Side-chain substitutions in a nanobody against a SpoVG family protein

The target is a bacterial SpoVG family protein: MPSIACRHQPPKGGRLTSTSRTVTRATNAQAKRSITVTIKITPNDKGNPPGKLADAELHFAEGPLDGLKLIGFGIWERRSGSGRNVTFPARQYNVNGERRSFALLRPVVDVTAQNKLREMILEAFQEYEAQAAIAS

The starting nanobody, numbered sequentially along its chain, is: DVQLVESGGGLVQAGGSLRLSCAASGFTVGDYQMYWGRQAPGKGREWVSGIQRILSPTAYAKSVKGRFTISRDNAKNTLYLQMNNLKPEDTALYYCARFKSPDSRALYWGQGTQVTVSS

Predicted starting complex, target first:
């Protein structure tokens, strides 16, 4: 994955106590037409729902998606106490009374494509955390 | 064992430049998010800059944006902070840092390198 990024804006969003941070990533070296993506983190300061650490949004800065954002990512603490999980925006549906979900952002060819984005979102969250960790 | 060793500090006049280095051992700097922090005399510690591993967005504290540049050289396993147009308020102990794990808010720190900017 090529490292093409720009920082666009201060963090924004979430509820009244949130301090959102913007971390910019470029996602496609295809090549000359990179799409710059800004990841905006909104922490879950109120602890509701339990276990959610933050919400995340992708903000697009160029190309046909310029000026648009994709919302609905969640960053969760795993029950094991080890690691974090990222949930993607998803459509809900029922199969035989069981609730299931279908992620709206899906791989075209490389079935691991979601993992790269998940890692990017987790890195953005960890950078958000770094100010508190370093300032202590 | 993870070890971070900063160098390149010194005494410099206002408006001058310095490049700090953070030599890492026990891990590859390209595999981790890395940070610079500083502590001025009589003040709390302050986050200065960060660099991510997957895509290279760099981030800077408002007070240093446009003057400081974070970078790394994976071949030398070294993190850098290029500091230009230095001001007396940049006088501080500068250190690099890395989170101990993805789940921990605990940090590995270097011991720091002193930067002193005279008027």
């Amino acid at each position: 994955m090529p490292s093409i990024a720009c920082r666009h804006q201060p963090p924004k969003g979430g509820r009244l106590t949130s301090t959102s941070r913007t971390v910019t990533r470029a996602t496609n070296a295809q090549a000359k037409r990179s799409i710059t993506v800004t990841i905006k983190i909104t922490p879950n300061d109120k602890g509701n729902p339990p276990g959610k650490l933050a919400d995340a949004e992708l903000h697009f800065a160029e190309g046909p998606l310029d000026g648009l954002k994709l919302i609905g990512f969640g960053i969760w603490e795993r029950r094991s106490g080890s690691g974090r999980n990222v949930t993607f925006p998803a459509r809900q549906y029922n199969v035989n009374g069981e609730r299931r979900s279908f992620a709206l952002l899906r791989p075209v060819v490389d079935v691991t494509a979601q993992n790269k984005l998940r890692e990017m979102i987790l890195e953005a969250f960890q950078e958000y955390e770094a100010q508190a960790a370093i300032a202590s | 064992d993870v070890q971070l060793v900063e160098s390149g500090g010194g005494l410099v006049q206002a408006g001058g430049s310095l490049r700090l280095s953070c030599a890492a051992s026990g891990f590859t700097v390209g595999d981790y998010q890395m940070y610079w922090g500083r502590q001025a005399p009589g003040k709390g510690r302050e986050w200065v800059s960060g660099i991510q591993r997957i895509l290279s967005p760099t981030a800077y504290a408002k007070s240093v944006k446009g003057r400081f540049t974070i970078s790394r050289d994976n071949a030398k396993n070294t993190l850098y902070l290029q500091m230009n147009n230095l001001k007396p308020e940049d006088t501080a102990l500068y250190y690099c840092a890395r989170f101990k794990s993805p789940d921990s808010r605990a940090l590995y720190w270097g011991q720091g390198t002193q930067v002193t900017v005279s008027s």

All structures and binding outcomes here are computed predictions, not laboratory measurements.

The first variant, Gln33Pro in the binder's CDR1, ranks better than the start and becomes the best design so far. Glutamine rests against target Glu123 and hydrogen-bonds to target Gln126. Proline keeps only the Glu123 contact, but the pose shifts and binder Trp47 gains contact with target Ala130. The new fit may be worth more than the lost bond.

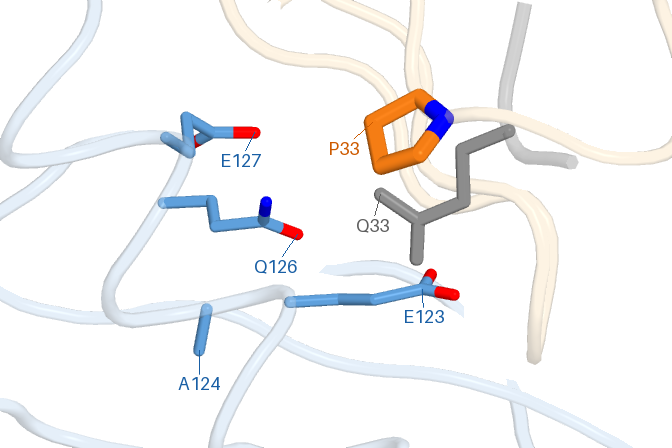
Gln33Pro beside target Glu123 and Gln126, with the old side chain gray, the new one orange and target residues blue. In every panel, a dashed line is a polar contact in that particular model; only those that persist from model to model count as bonds in the text.

Leu55Asp + Phe99Tyr + Leu107Tyr scores far below the best design so far. Beforehand, Leu55 in CDR2 touches target Met120, while Phe99 and Leu107 in CDR3 cover a helical stretch that includes target Ala130, Ala133 and Ile134. All three positions become more polar, and no reliable pose emerges, so the loss cannot be assigned to any one of them.

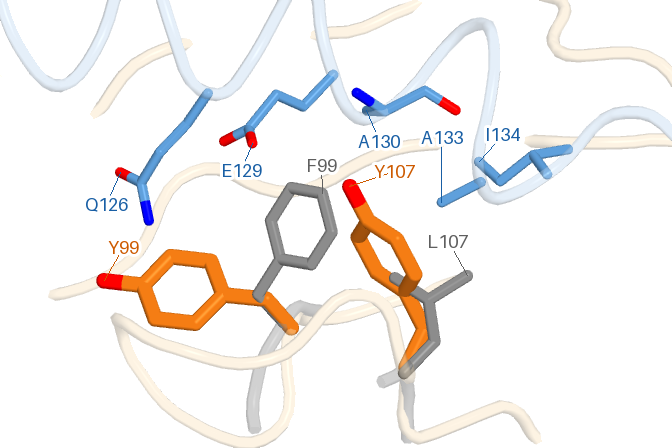
Phe99Tyr and Leu107Tyr laid onto the earlier pose, near target Ala130, Ala133 and Ile134.

Gln52Ile, in CDR2, is predicted to impair binding. Glutamine lies against target Glu123 and hydrogen-bonds to target Glu127. Isoleucine touches both, but its side chain cannot donate a hydrogen bond, which suggests that this acidic patch prefers a polar partner.

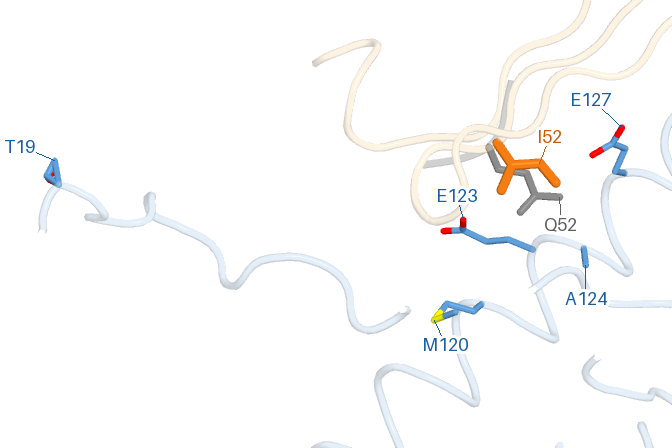
Gln52Ile with target Glu123, Ala124 and Glu127.

Gly50Asn, also in CDR2, is predicted to be tolerated, ranking about level, and is not kept. Glycine has no steady contact, whereas asparagine hydrogen-bonds to target Glu127. The pose shifts, adding some contacts and removing others, including that of binder Trp47 with target Ala130. These changes appear to cancel.

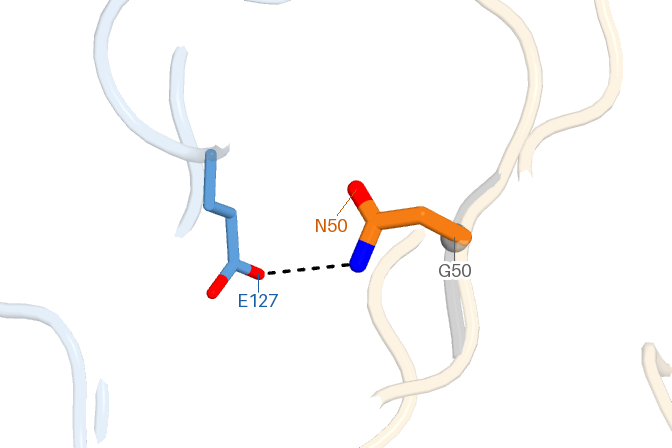
Gly50Asn near target Glu127, with the old binder laid onto the new pose.

Leu55Asp alone is a predicted gain and joins Pro33 in the best design so far. Leucine's contact with target Met120 gives way to salt bridges with target Arg33 and Lys116, and binder Ile54 now reaches Lys116 too. Pairing opposite charges probably explains the benefit. The result also points to one or both tyrosines as the likely trouble in the earlier triple variant.

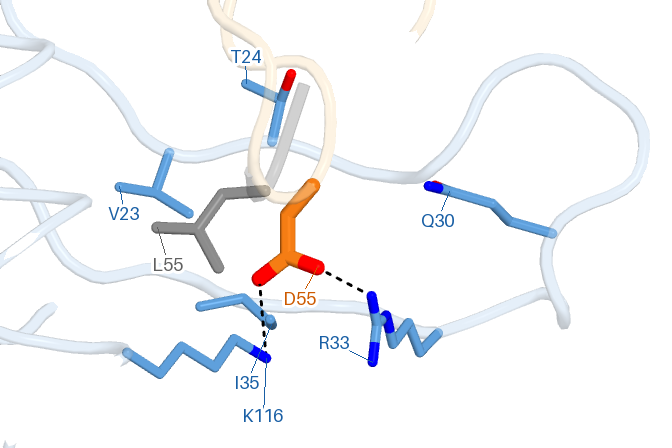
Leu55Asp near target Arg33 and Lys116, with the old binder laid onto the new pose.

Ala106Glu, in CDR3, leaves the ranking essentially unchanged and is not carried forward. Neither side chain makes lasting contact with the target, so the added charge seems to have little to act on.

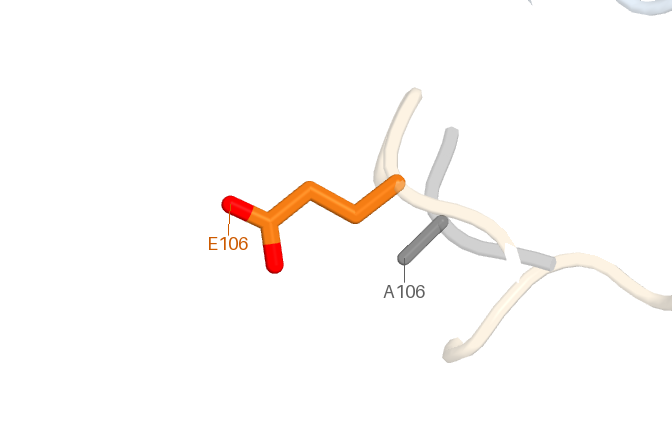
Ala106Glu, with no target residue close enough to draw.

Ile54Gln, in CDR2, ranks far worse. Isoleucine lies across target Lys116, Glu119, Met120 and Glu123, and its backbone hydrogen-bonds to Glu123. Glutamine holds none of these contacts, the pose moves, and binder Pro33, Arg53 and Asp55 also lose interactions. Even charged residues have nonpolar stems, and together with methionine these plausibly form a surface better suited to isoleucine than to an amide.

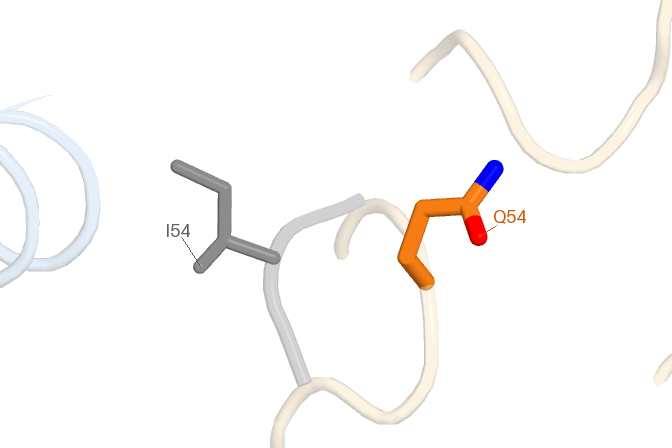
Ile54Gln, with the old binder laid onto the new pose and no target residue near enough to draw.

Asp103Arg, in CDR3, scores below the best design so far. Aspartate touches Gly83 in a target loop. Arginine extends the contact to target Gly81 and Ser82, hydrogen-bonds to the Gly81 backbone and forms a salt bridge with target Glu77. These apparently richer contacts do not explain the loss.

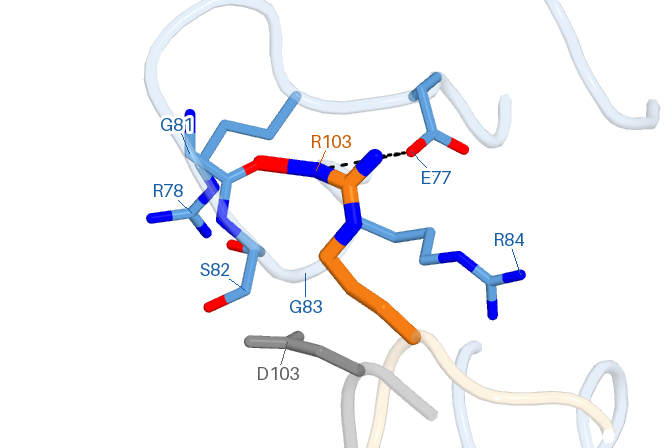
Asp103Arg beside target Glu77, Gly81, Ser82 and Gly83.

Arg53Asn, in CDR2, brings a large predicted loss. Arginine forms salt bridges with target Glu119 and Glu123, and its backbone hydrogen-bonds to the latter. Asparagine makes no stable contact, and in the shifted pose binder Tyr35 and Trp47 leave target Glu127. Arginine's reach and positive charge are probably what let it span glutamates a helical turn apart.

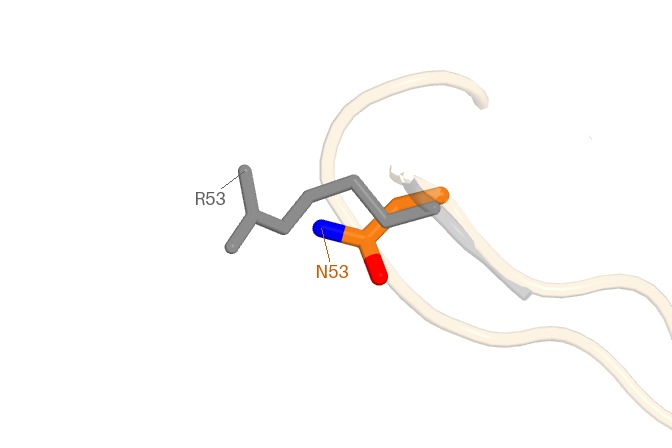
Arg53Asn, with the old binder laid onto the new pose and no target residue within drawing range.

Tyr35Val, in CDR1, is predicted to be severely damaging. The tyrosine covers target Glu127, Ala130 and Ile134 along one face of a helix. With valine, the binder cannot be placed with confidence, so there are no new contacts to inspect. Valine is presumably too short to replace the ring.

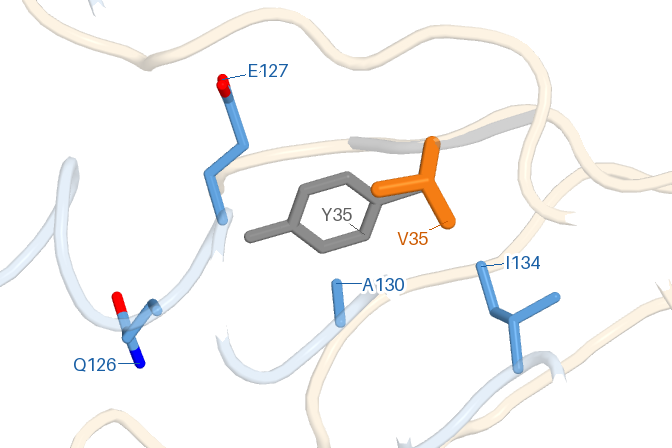
Tyr35Val laid onto the earlier pose, near target Glu127, Ala130 and Ile134.

Ile54Tyr + Phe99Ser + Leu107Phe ranks far worse and yields no dependable pose. It puts a bulky ring where Ile54 meets target Met120, removes the ring that spans target Gln126 to Ala133, and enlarges the side chain beside target Ile134. Any of these could spoil the fit, and this variant does not separate them.

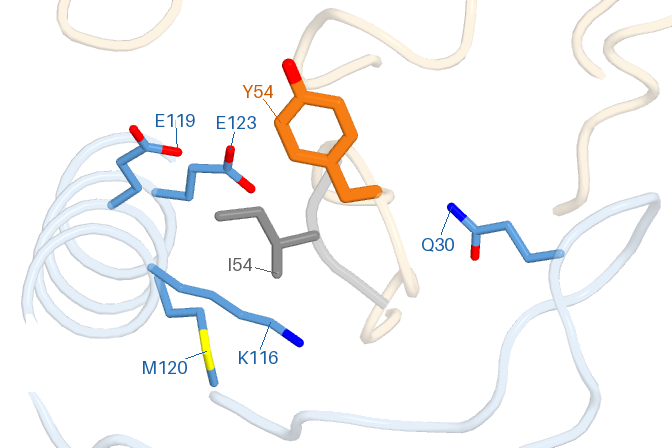
Ile54Tyr laid onto the earlier pose, near target Glu119, Met120 and Glu123.

Gln52Arg + Pro57Ala + Asp103Lys is predicted to improve binding, and all three substitutions enter the best design so far. Arg52 replaces glutamine's hydrogen bond to target Glu127 with a salt bridge, and touches target Ala124 as well as Glu123. Position 57 in CDR2 has no steady contact before or after. Lys103 trades aspartate's contact with target Gly83 for Gly81 and Ser82, hydrogen-bonding to the Gly81 backbone. Meanwhile, binder Asp55 loses its salt bridge to target Lys116. Arg52 is a plausible source of the gain, since a positive charge at 103 ranks worse when supplied by arginine alone, but no variant isolates it.

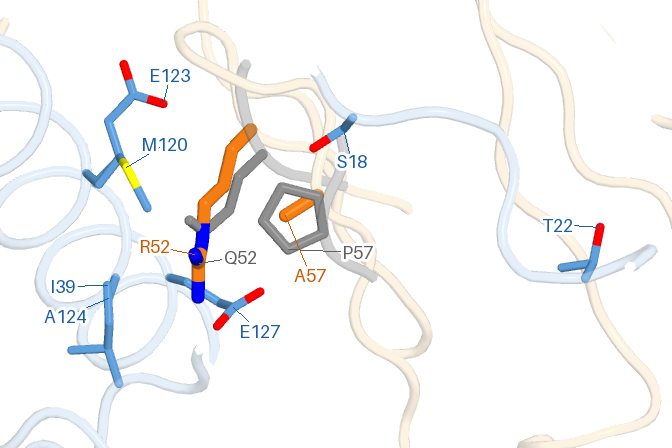
Gln52Arg and Pro57Ala with target Glu123, Ala124 and Glu127.

Ile54Leu ranks worse than this new design. Leucine retains the contacts with target Glu119, Met120 and Glu123 and adds a backbone hydrogen bond to target Arg33. However, the pose shifts, costing binder Trp47, Arg52 and Lys103 some of their interactions. The two side chains are isomers, so the position of the branch seems to matter.

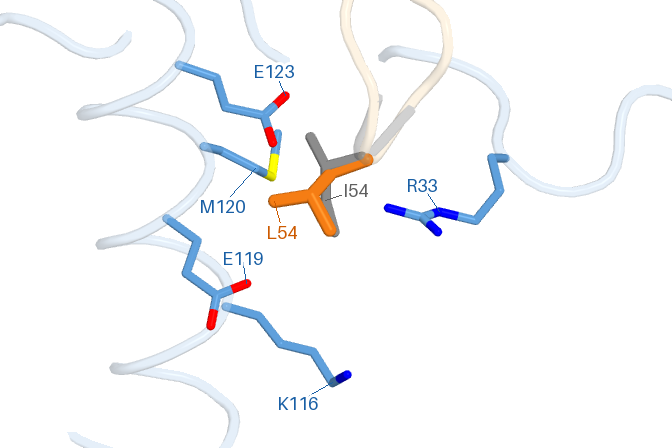
Ile54Leu near target Arg33, Glu119, Met120 and Glu123, with the old binder laid onto the new pose.

With Leu107Gln, the predicted loss is large. Leucine sits against target Ala133 and Ile134, whereas glutamine finds no steady partner. The binder moves, and its Tyr35, Arg45 and Trp47 lose contacts too. A likely reason is that these nonpolar target side chains offer an amide nothing to replace its hydrogen bonds with water.

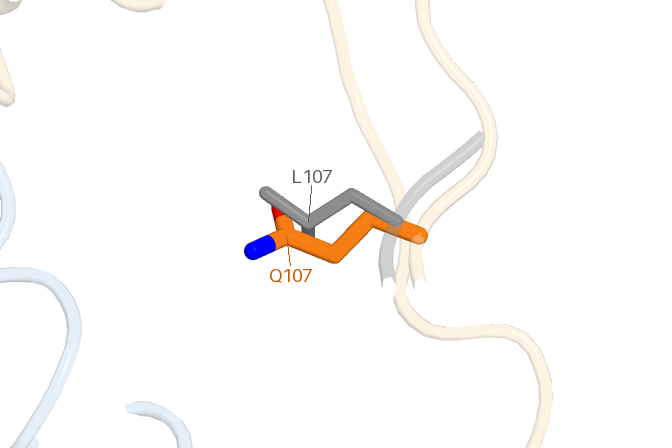
Leu107Gln, with the old binder laid onto the new pose and no target residue close enough to show.

Phe99Pro is predicted to be damaging. Phenylalanine stretches over target Gln126, Glu129, Ala130 and Ala133, while proline reaches only Gln126. New backbone hydrogen bonds from binder Ser101 and Ser104 to target Gln126 apparently fail to make up for the ring's broad coverage.

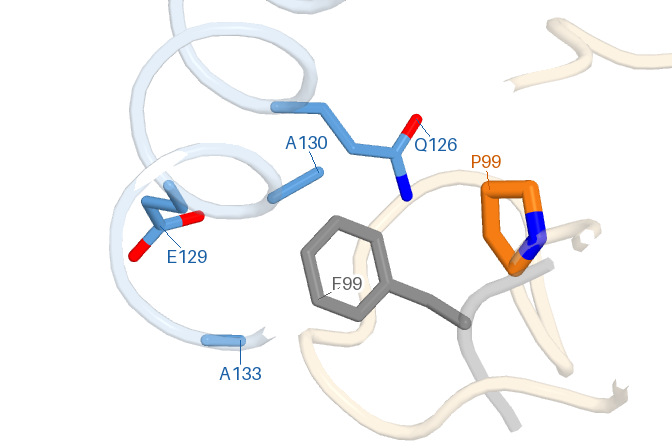
Phe99Pro with target Gln126, Glu129, Ala130 and Ala133.

Ile54Trp scores far below the best design so far. Tryptophan still touches target Met120 and Glu123 and reaches target Ile39, but gives up the Glu119 contact and the backbone hydrogen bond to Glu123. Taken with glutamine and leucine, this suggests that the site selects for isoleucine's shape as well as its nonpolar character.

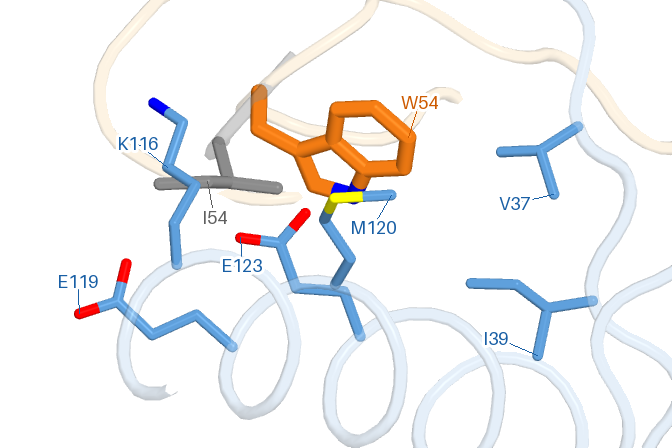
Ile54Trp among target Ile39, Glu119, Met120 and Glu123.

Ala59Phe, in CDR2, is predicted to impair binding greatly. Alanine only grazes target Glu127, and phenylalanine makes fuller contact with it. Binder Tyr35 gains contact with target Ile134 as binder Arg45 loses it, and binder Trp47 leaves target Ala130. The ring may crowd its neighbors, though these modest changes do not account for so large a loss.

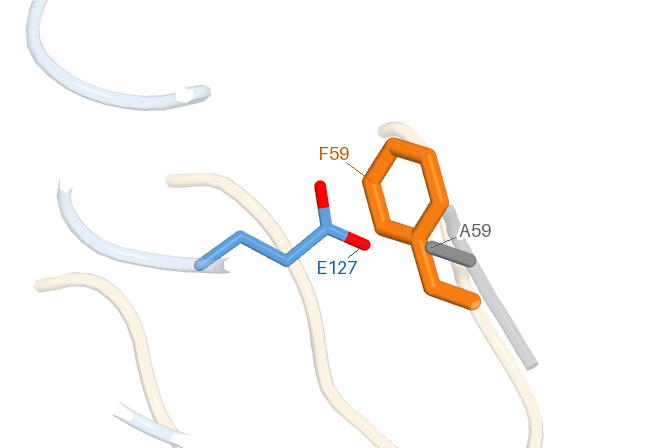
Ala59Phe beside target Glu127.

The best design overall carries Gln33Pro + Gln52Arg + Leu55Asp + Pro57Ala + Asp103Lys. It ranks far better than the start, and its interface is predicted with moderate confidence.

Its sequence is: DVQLVESGGGLVQAGGSLRLSCAASGFTVGDYPMYWGRQAPGKGREWVSGIRRIDSATAYAKSVKGRFTISRDNAKNTLYLQMNNLKPEDTALYYCARFKSPKSRALYWGQGTQVTVSS

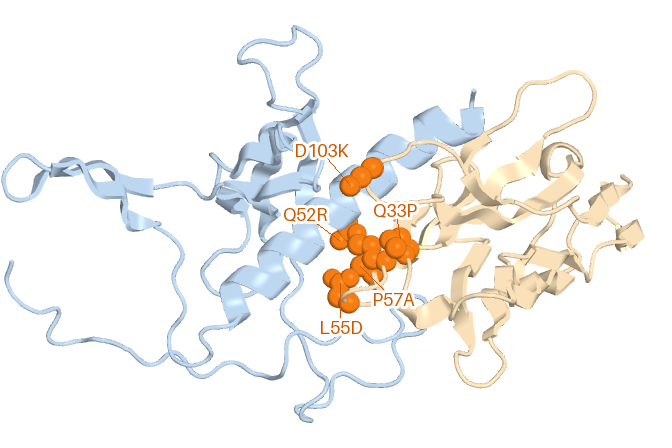
The whole final complex, with the target pale blue, the binder pale orange and side chains that differ from the start as orange spheres.

The predictions favor a binder that matches two kinds of helical surface on this target. The acidic stretch of target Glu119, Glu123 and Glu127 suits long, positive side chains in CDR2: arginine at 53 and, less certainly, at 52, where a hydrogen-bond donor ranks above isoleucine. Beside them, position 54 favors isoleucine against target Met120. Proline at binder position 33 and aspartate at 55 are each predicted to be advantageous, although Asp55's salt bridges do not persist in the final model.

The nonpolar stretch of target Ala130, Ala133 and Ile134 favors the rings of binder Tyr35 and Phe99 and the aliphatic Leu107, with framework Arg45, Trp47 and Tyr95 gathered around target Ile134. At the edges, binder Arg105 pairs with target Glu129 and binder Lys103 meets the target loop, though neither is tested alone. The predictions argue against shrinking the rings at binder positions 35 and 99, putting an amide at 53, 54 or 107, reshaping Ile54, or adding bulk at 59. They also caution against judging a substitution by its own new contacts, which can come at the expense of others across the interface.